Student: The target is a DUF2007 domain-containing protein from a Flavobacteriales bacterium: MGNWTLIFSAGSPHEAEMVRGRLEEHGINAVVMDQGSRLYPPLADVGVYVEPDHAVRAMHILRNSSEA

The starting binder is a nanobody, numbered sequentially along its chain: QVQLVESGGGVVQTGDSLMLSCTVSGHTVSTLSAGWFRQTPRKQREFVAAISAADDSTIYGNSVKGRFTVSRDNAKNMVYLRMNSLKPEDTAVYFCAVTNLVEVDDEDESYFSYWGQGTQVTVSS

Structure prediction before any mutation:
């Protein structure tokens, strides 16, 4: 729906769901979308998307946690 | 799991050029933002350069701007740092780093989740 924007490129569906959970804990709705085809094994094709108005805040939240 | 291996370091003369390579495994480099940092024994780790996944935009530390170029080769899954007009002050261990975030818009190392072990560059006078 609309123009959701990619903010995080996960290496697995599990990582993407953890990131989405983190964003939702901070009140940011996020969706996980498979960016690759089932015909090609994705190496890193799972994206986490947010609404554009939340993109800066979402990335700020995630950059702080990636230090941990 | 994402792993990074730097190569291309060595001993060069003032004024020389050198290209560092960073081999990325466990993730396609085309969707990662990448950066280079450097460390000397007496200083904090210094930001060198970064390239964003979203638009290939680049940022550079003031001490290297105009002399260094960061780039990537998506077909080879590699990140590069081309260093021109090298000076003794550029002597350091250089680290490649990546983040799953699609944009890097400042020099803060908190962007980066995965780091290489470093490659030594020594510039003699």
């Amino acid at each position: 729906m609309g123009n959701w924007t990619l903010i995080f490129s996960a290496g697995s569906p599990h990582e993407a769901e953890m990131v989405r959970g983190r964003l939702e804990e901070h009140g940011i709705n996020a969706v996980v979308m498979d960016q690759g085809s089932r015909l090609y094994p994705p190496l890193a094709d799972v994206g986490v998307y947010v609404e554009p108005d939340h993109a800066v805040r979402a990335m700020h939240i995630l950059r702080n946690s990636s230090e941990a | 799991q994402v792993q990074l291996v730097e190569s291309g370091g060595g001993v060069v003369q003032t004024g020389d050029s050198l290209m560092l390579s960073c081999t990325v495994s466990g993730h396609t480099v085309s969707t990662l933002s990448a950066g280079w940092f450097r460390q000397t024994p007496r200083k904090q780790r210094e930001f060198v350069a970064a390239i964003s996944a979203a638009d290939d935009s680049t940022i550079y530390g003031n001490s290297v701007k105009g002399r260094f170029t960061v780039s990537r080769d998506n077909a080879k899954n590699m990140v590069y740092l081309r260093m021109n007009s090298l000076k003794p002050e550029d002597t350091a261990v250089y680290f490649c780093a990546v983040t799953n975030l699609v944009e890097v818009d400042d020099e803060d190392e908190s962007y980066f989740s995965y780091w290489g072990q470093g490659t030594q560059v020594t510039v003699s006078s």

How does it sit?

Tutor: In the binder's CDR3, Asn100 and Val102 form backbone hydrogen bonds with target strand residues Ser9 and Ile7. Leu101 nestles among the target's Phe8, Met59, Leu62 and Arg63, while Asp106, Asp108, Ser110 and Tyr111 surround that arginine. From CDR1, His27 and Thr31 hydrogen-bond to Ser9. All structures and outcomes here are computed, with effects judged at the interface, and none is measured.

Student: What do the binder replacements Val102→Ala and Ser110→Asn do?

Tutor: Together they are predicted to be deleterious, and no reliable pose emerges. Alanine would cover less of target Leu6 and Ile7 than valine, but Ser110's bond to Arg63 may matter too.

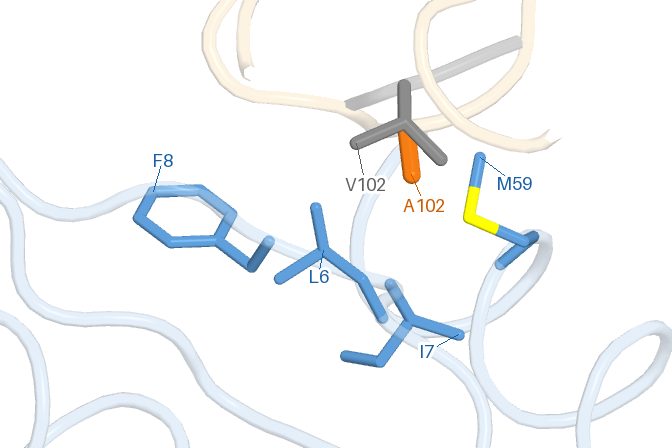
Val102→Ala near target Leu6, Ile7 and Phe8, with the old side chain gray, the new one orange and target residues blue. Dashes in these pictures mark polar contacts in a single prediction; the description keeps to bonds found in a majority of the models.

Student: And Asp106→Tyr?

Tutor: That is predicted to be neutral. The salt bridge to target Arg63 disappears and tyrosine finds no lasting partner, so the bridge seems dispensable.

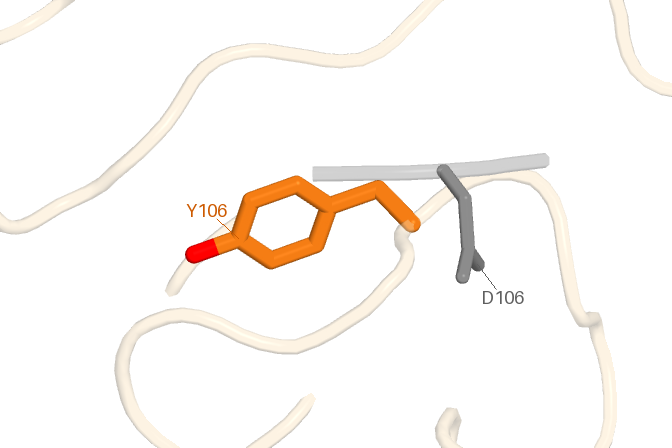
Asp106→Tyr, with the old binder laid onto the new pose and no target residue close enough to draw.

Student: What about Gly26→Thr with Asp108→Tyr?

Tutor: The prediction is strongly deleterious, with the binder's placement uncertain. Tyrosine cannot keep Asp108's salt bridge to target Arg63. Gly26 has no stable contact, but replacing a glycine could strain CDR1.

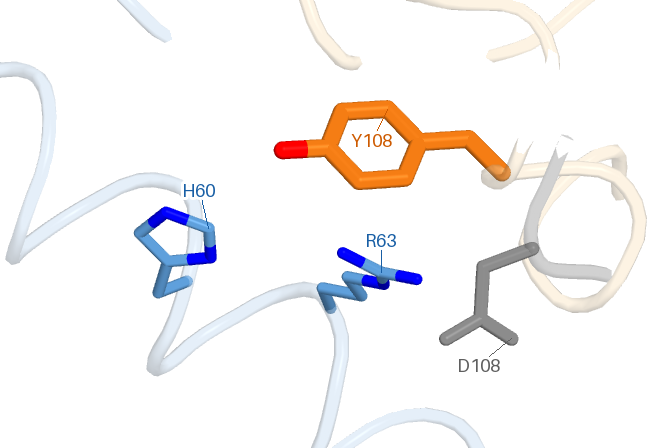
Asp108→Tyr beside target His60 and Arg63.

Student: Asn100→Gln plus Ser113→Asp?

Tutor: This variant is predicted to be neutral. The longer glutamine keeps the strand contacts and adds a hydrogen bond to Glu15 on a target helix. Neither residue at 113 engages the target.

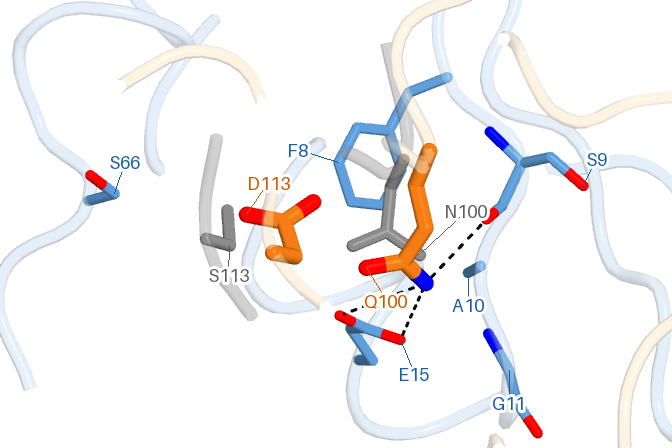
Asn100→Gln and Ser113→Asp with target Phe8, Ser9, Glu15 and Ser66.

Student: And Asn100→Gln alone?

Tutor: It also comes out neutral. The Glu15 bond appears again, so an extra hydrogen bond need not bring a gain. The starting sequence remains the best design so far.

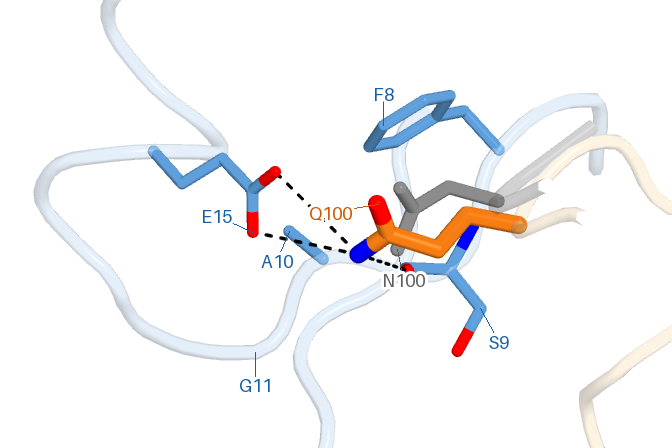
Asn100→Gln near target Phe8, Ser9 and Glu15.

Student: How does Thr31→Arg fare?

Tutor: It is predicted to be beneficial. Threonine hydrogen-bonds to target Ser9; arginine keeps a bond there through its backbone and reaches Asp45 in a target loop. That new salt bridge probably explains the gain, and Arg31 is carried forward.

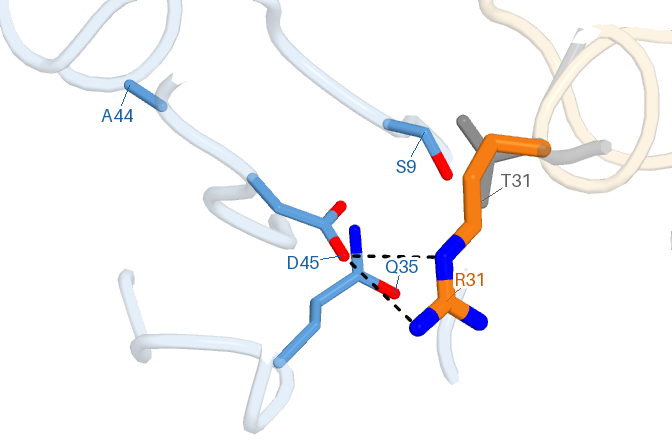
Thr31→Arg with target Ser9, Gln35 and Asp45.

Student: What happens with Leu101→Ala?

Tutor: A strongly deleterious effect is predicted, and the binder has no dependable pose. Leucine fills the largely hydrophobic patch around target Phe8, Met59 and Leu62, which a methyl group would presumably leave underfilled.

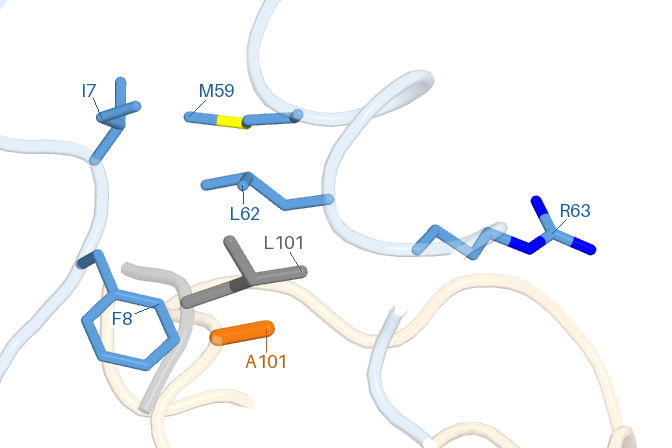
Leu101→Ala among target Phe8, Met59, Leu62 and Arg63.

Student: Asn100→Arg with Glu103→Asp?

Tutor: The pair is predicted to be deleterious. Arg100 forms a salt bridge with target Glu15, but the shorter Asp103 only grazes Met59, where glutamate rested. The pose shifts and Arg31 loses its packing against Asp45, perhaps outweighing the new bridge.

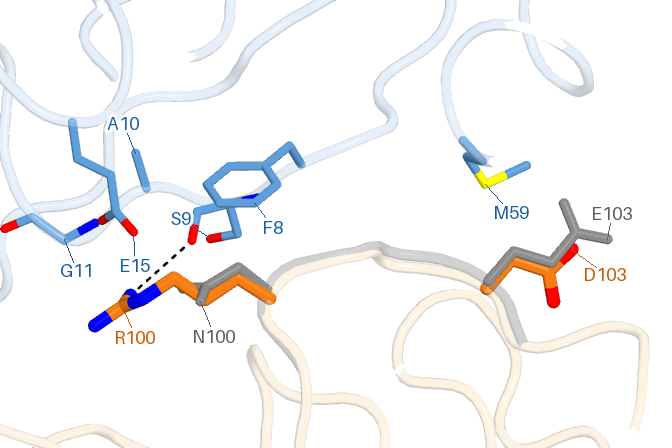
Asn100→Arg and Glu103→Asp with target Ser9, Glu15 and Met59.

Student: Leu101→Lys and Tyr111→Ala?

Tutor: They are predicted to be strongly deleterious, leaving the complex ill defined. Lysine would put a charge in the hydrophobic patch, and alanine removes the ring and hydroxyl that meet target Arg63. Either could be responsible.

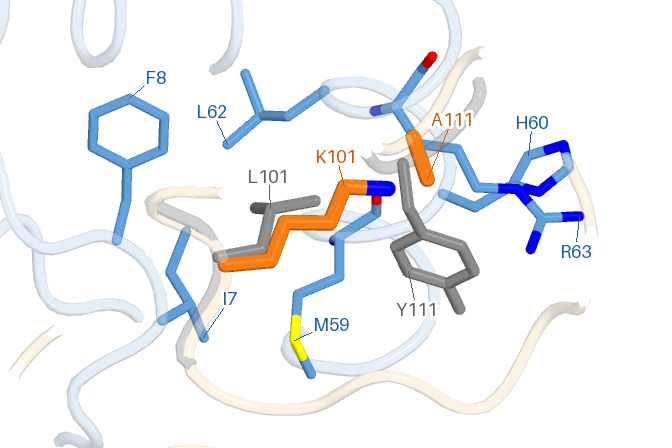
Leu101→Lys and Tyr111→Ala laid onto the earlier pose, near target Phe8, Met59, Leu62 and Arg63.

Student: What does Phe112→Tyr do?

Tutor: The predicted effect is deleterious. Neither ring has a steady hold on the target, and binder His27 even gains contact with target Asp45. The contacts don't explain this result.

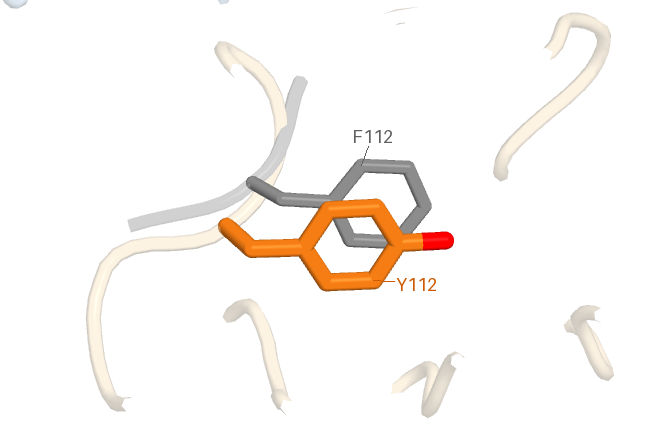
Phe112→Tyr, with no target residue close enough to draw.

Student: How about Val102→Leu with Asp105→Tyr?

Tutor: This combination is predicted to be deleterious. Leu102 adds target Phe8 to its strand contacts, and Tyr105 lies against Val56 and Met59, where aspartate only brushed Arg63. However, binder Leu101, Asp106 and Tyr111 each lose an interaction with Arg63, so the added bulk may disturb CDR3's fit.

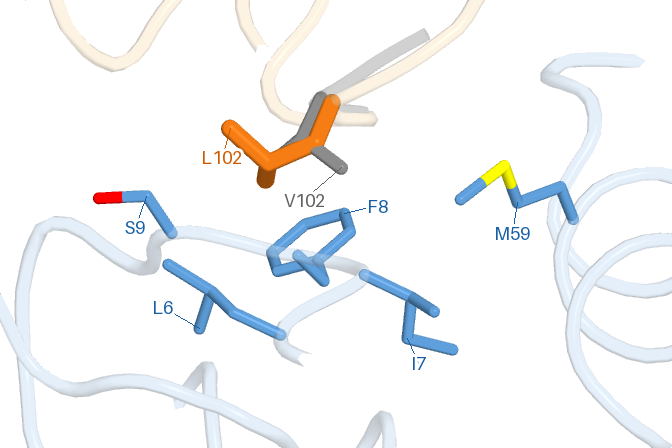
Val102→Leu beside target Leu6, Ile7 and Phe8.

Student: And Ser110→Trp?

Tutor: Strongly deleterious is the prediction, with no trustworthy pose. Serine now just skims target Arg63 and Asn64, so little contact is at stake. More likely, the rigid, bulky ring fits poorly beside that loop.

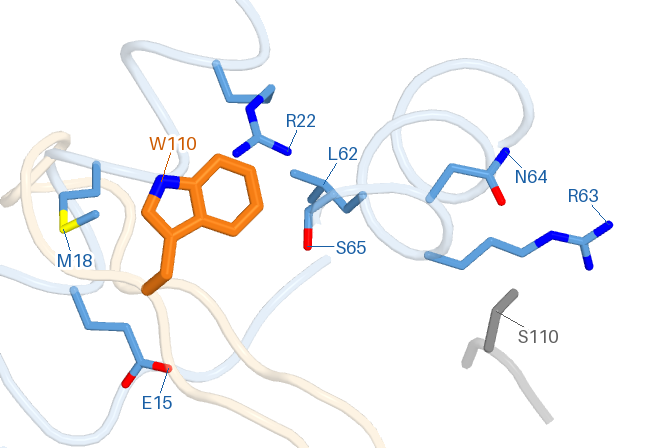
Ser110→Trp laid onto the earlier pose, near target Leu62, Arg63 and Asn64.

Student: Asn100→Asp with Tyr114→Gly?

Tutor: These are predicted to be strongly deleterious, and the docking becomes uncertain. Aspartate would lack the amide that can donate a bond to target Ser9, and might repel Glu15. Tyr114 hardly reaches Glu15, but glycine there could loosen CDR3.

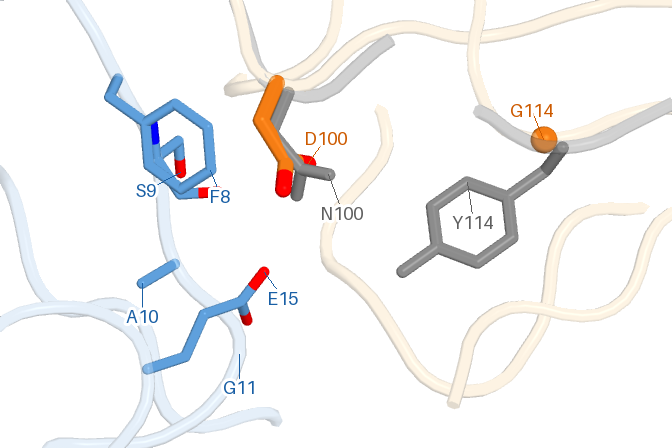
Asn100→Asp and Tyr114→Gly near target Phe8, Ser9 and Glu15.

Student: What about Thr28→Ser with Asn100→Gln?

Tutor: The variant is predicted to be beneficial. Ser28 settles against target Leu39, where threonine had no regular partner, and Gln100 again bonds to Glu15. Glutamine's earlier neutrality hints at a role for serine, but that was without Arg31 and serine is never tested alone. Both join the best design so far.

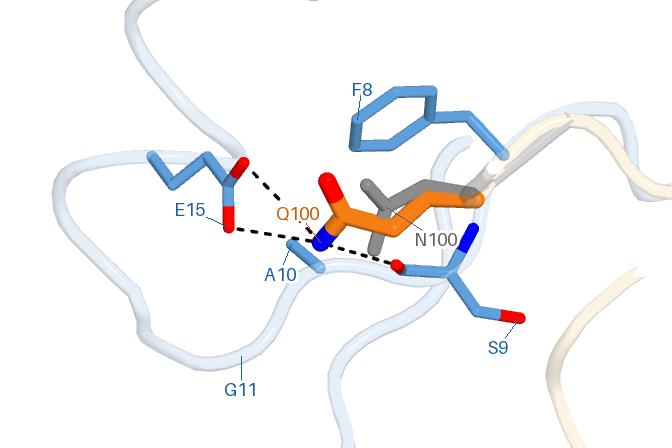
Asn100→Gln with target Phe8, Ser9 and Glu15.

Student: Asp105→Pro and Ser110→Arg?

Tutor: A beneficial effect is predicted, so both are kept. Pro105 meets target Met59, which aspartate did not. Arg110 lies along Arg63 and Ser66, despite the like charge, and its backbone bonds to Asn64. Binder Tyr111 gains target His60 and Ser113 gains Asn64. This broader contact seems to outweigh the losses, which include Asp106's salt bridge.

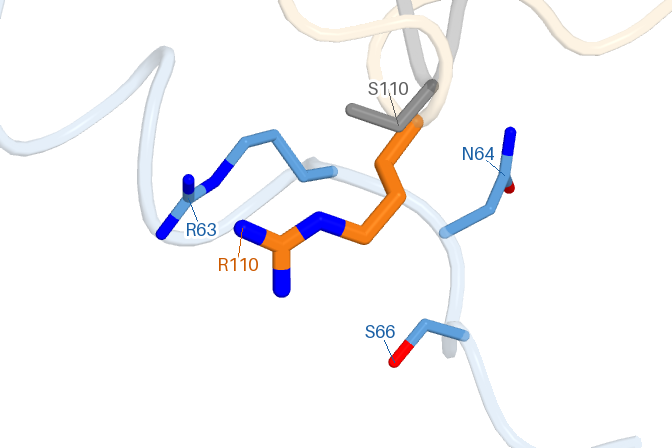
Ser110→Arg beside target Arg63, Asn64 and Ser66.

Student: How do Leu101→Val and Phe112→Asn fare?

Tutor: They are predicted to be strongly deleterious, with no convincing placement. Valine may be too short for the hydrophobic patch. Phe112 now bonds to target Asn64 through its backbone, and losing its ring could change the loop's shape.

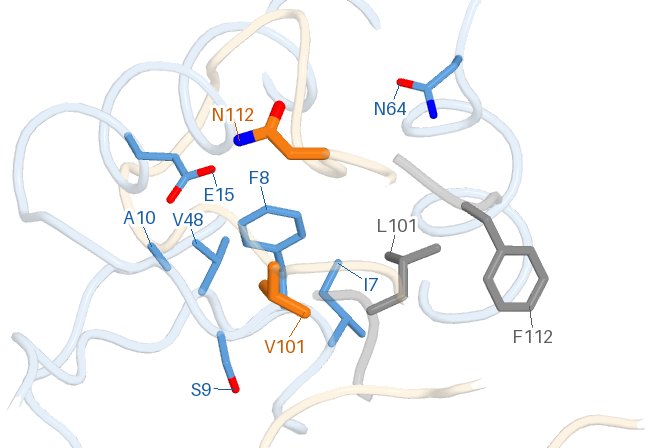
Leu101→Val and Phe112→Asn laid onto the earlier pose, near target Phe8, Glu15 and Asn64.

Student: His27→Trp with Ser28→Phe?

Tutor: The outcome is predicted to be neutral. Position 27 moves from target Leu43 to Ala10 and Gly11, while Phe28 takes over Leu43, giving up serine's contact with Leu39 and bond to Tyr40. The exchanges apparently balance, and neither replacement is kept.

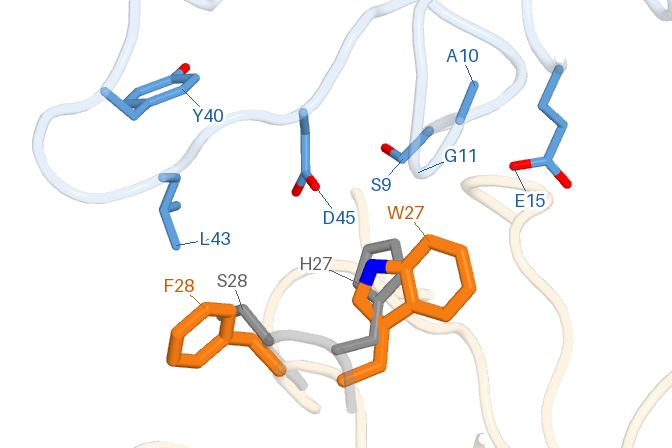
His27→Trp and Ser28→Phe with target Ala10, Gly11, Tyr40 and Leu43.

Student: And Tyr111→Gln?

Tutor: It is predicted to be strongly deleterious, and the pose becomes unreliable. Tyrosine hydrogen-bonds to target His60 and leans on both His60 and Arg63. Glutamine can hydrogen-bond too, which suggests the ring's surface and reach matter.

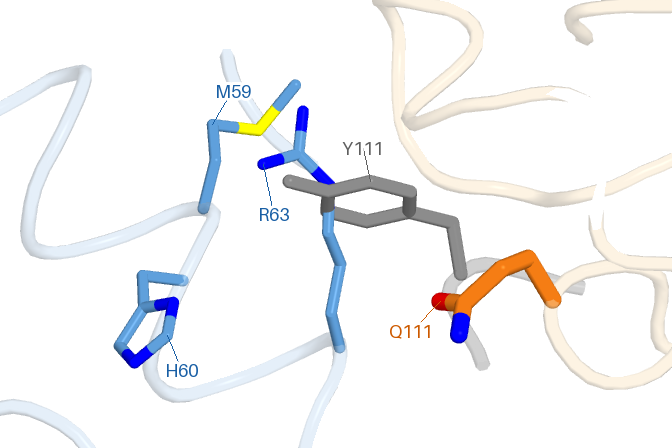
Tyr111→Gln near target Met59, His60 and Arg63.

Student: Which design is best overall?

Tutor: The one carrying Thr28→Ser, Thr31→Arg, Asn100→Gln, Asp105→Pro and Ser110→Arg. It is predicted to be far better than the start, with a confidently modelled interface: QVQLVESGGGVVQTGDSLMLSCTVSGHSVSRLSAGWFRQTPRKQREFVAAISAADDSTIYGNSVKGRFTVSRDNAKNMVYLRMNSLKPEDTAVYFCAVTQLVEVPDEDERYFSYWGQGTQVTVSS

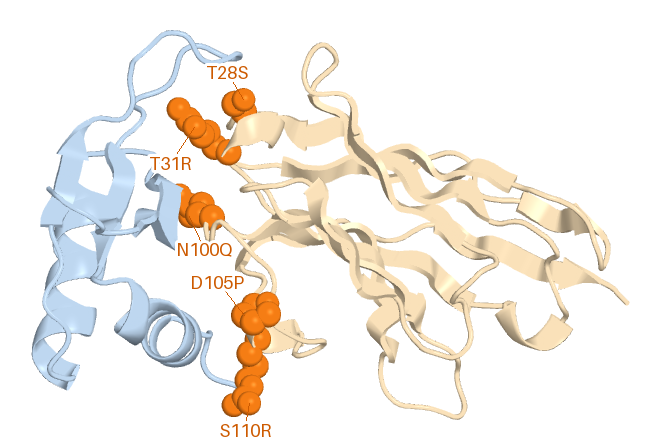
The final complex, with the target pale blue, the binder pale orange and side chains that differ from the start as orange spheres.

Student: So what does this target want from a binder?

Tutor: The predictions favor a CDR3 that pairs with the target strand at Ile7 and Ser9, using an uncharged amide at binder position 100 and valine at 102. Leu101 fills the hydrophobic patch, Tyr111 covers target His60 and Arg63, and Asp108 keeps a salt bridge to Arg63. In CDR1, they favor arginine at 31, opposite target Asp45. Ser28 with Gln100, and Pro105 with Arg110, are supported as pairs.

They disfavor alanine at 101, tryptophan at 110, glutamine at 111 and tyrosine at 112. Charges at 100 or 101, valine at 101 and resizing 102 also look risky, though those were tested only alongside other replacements.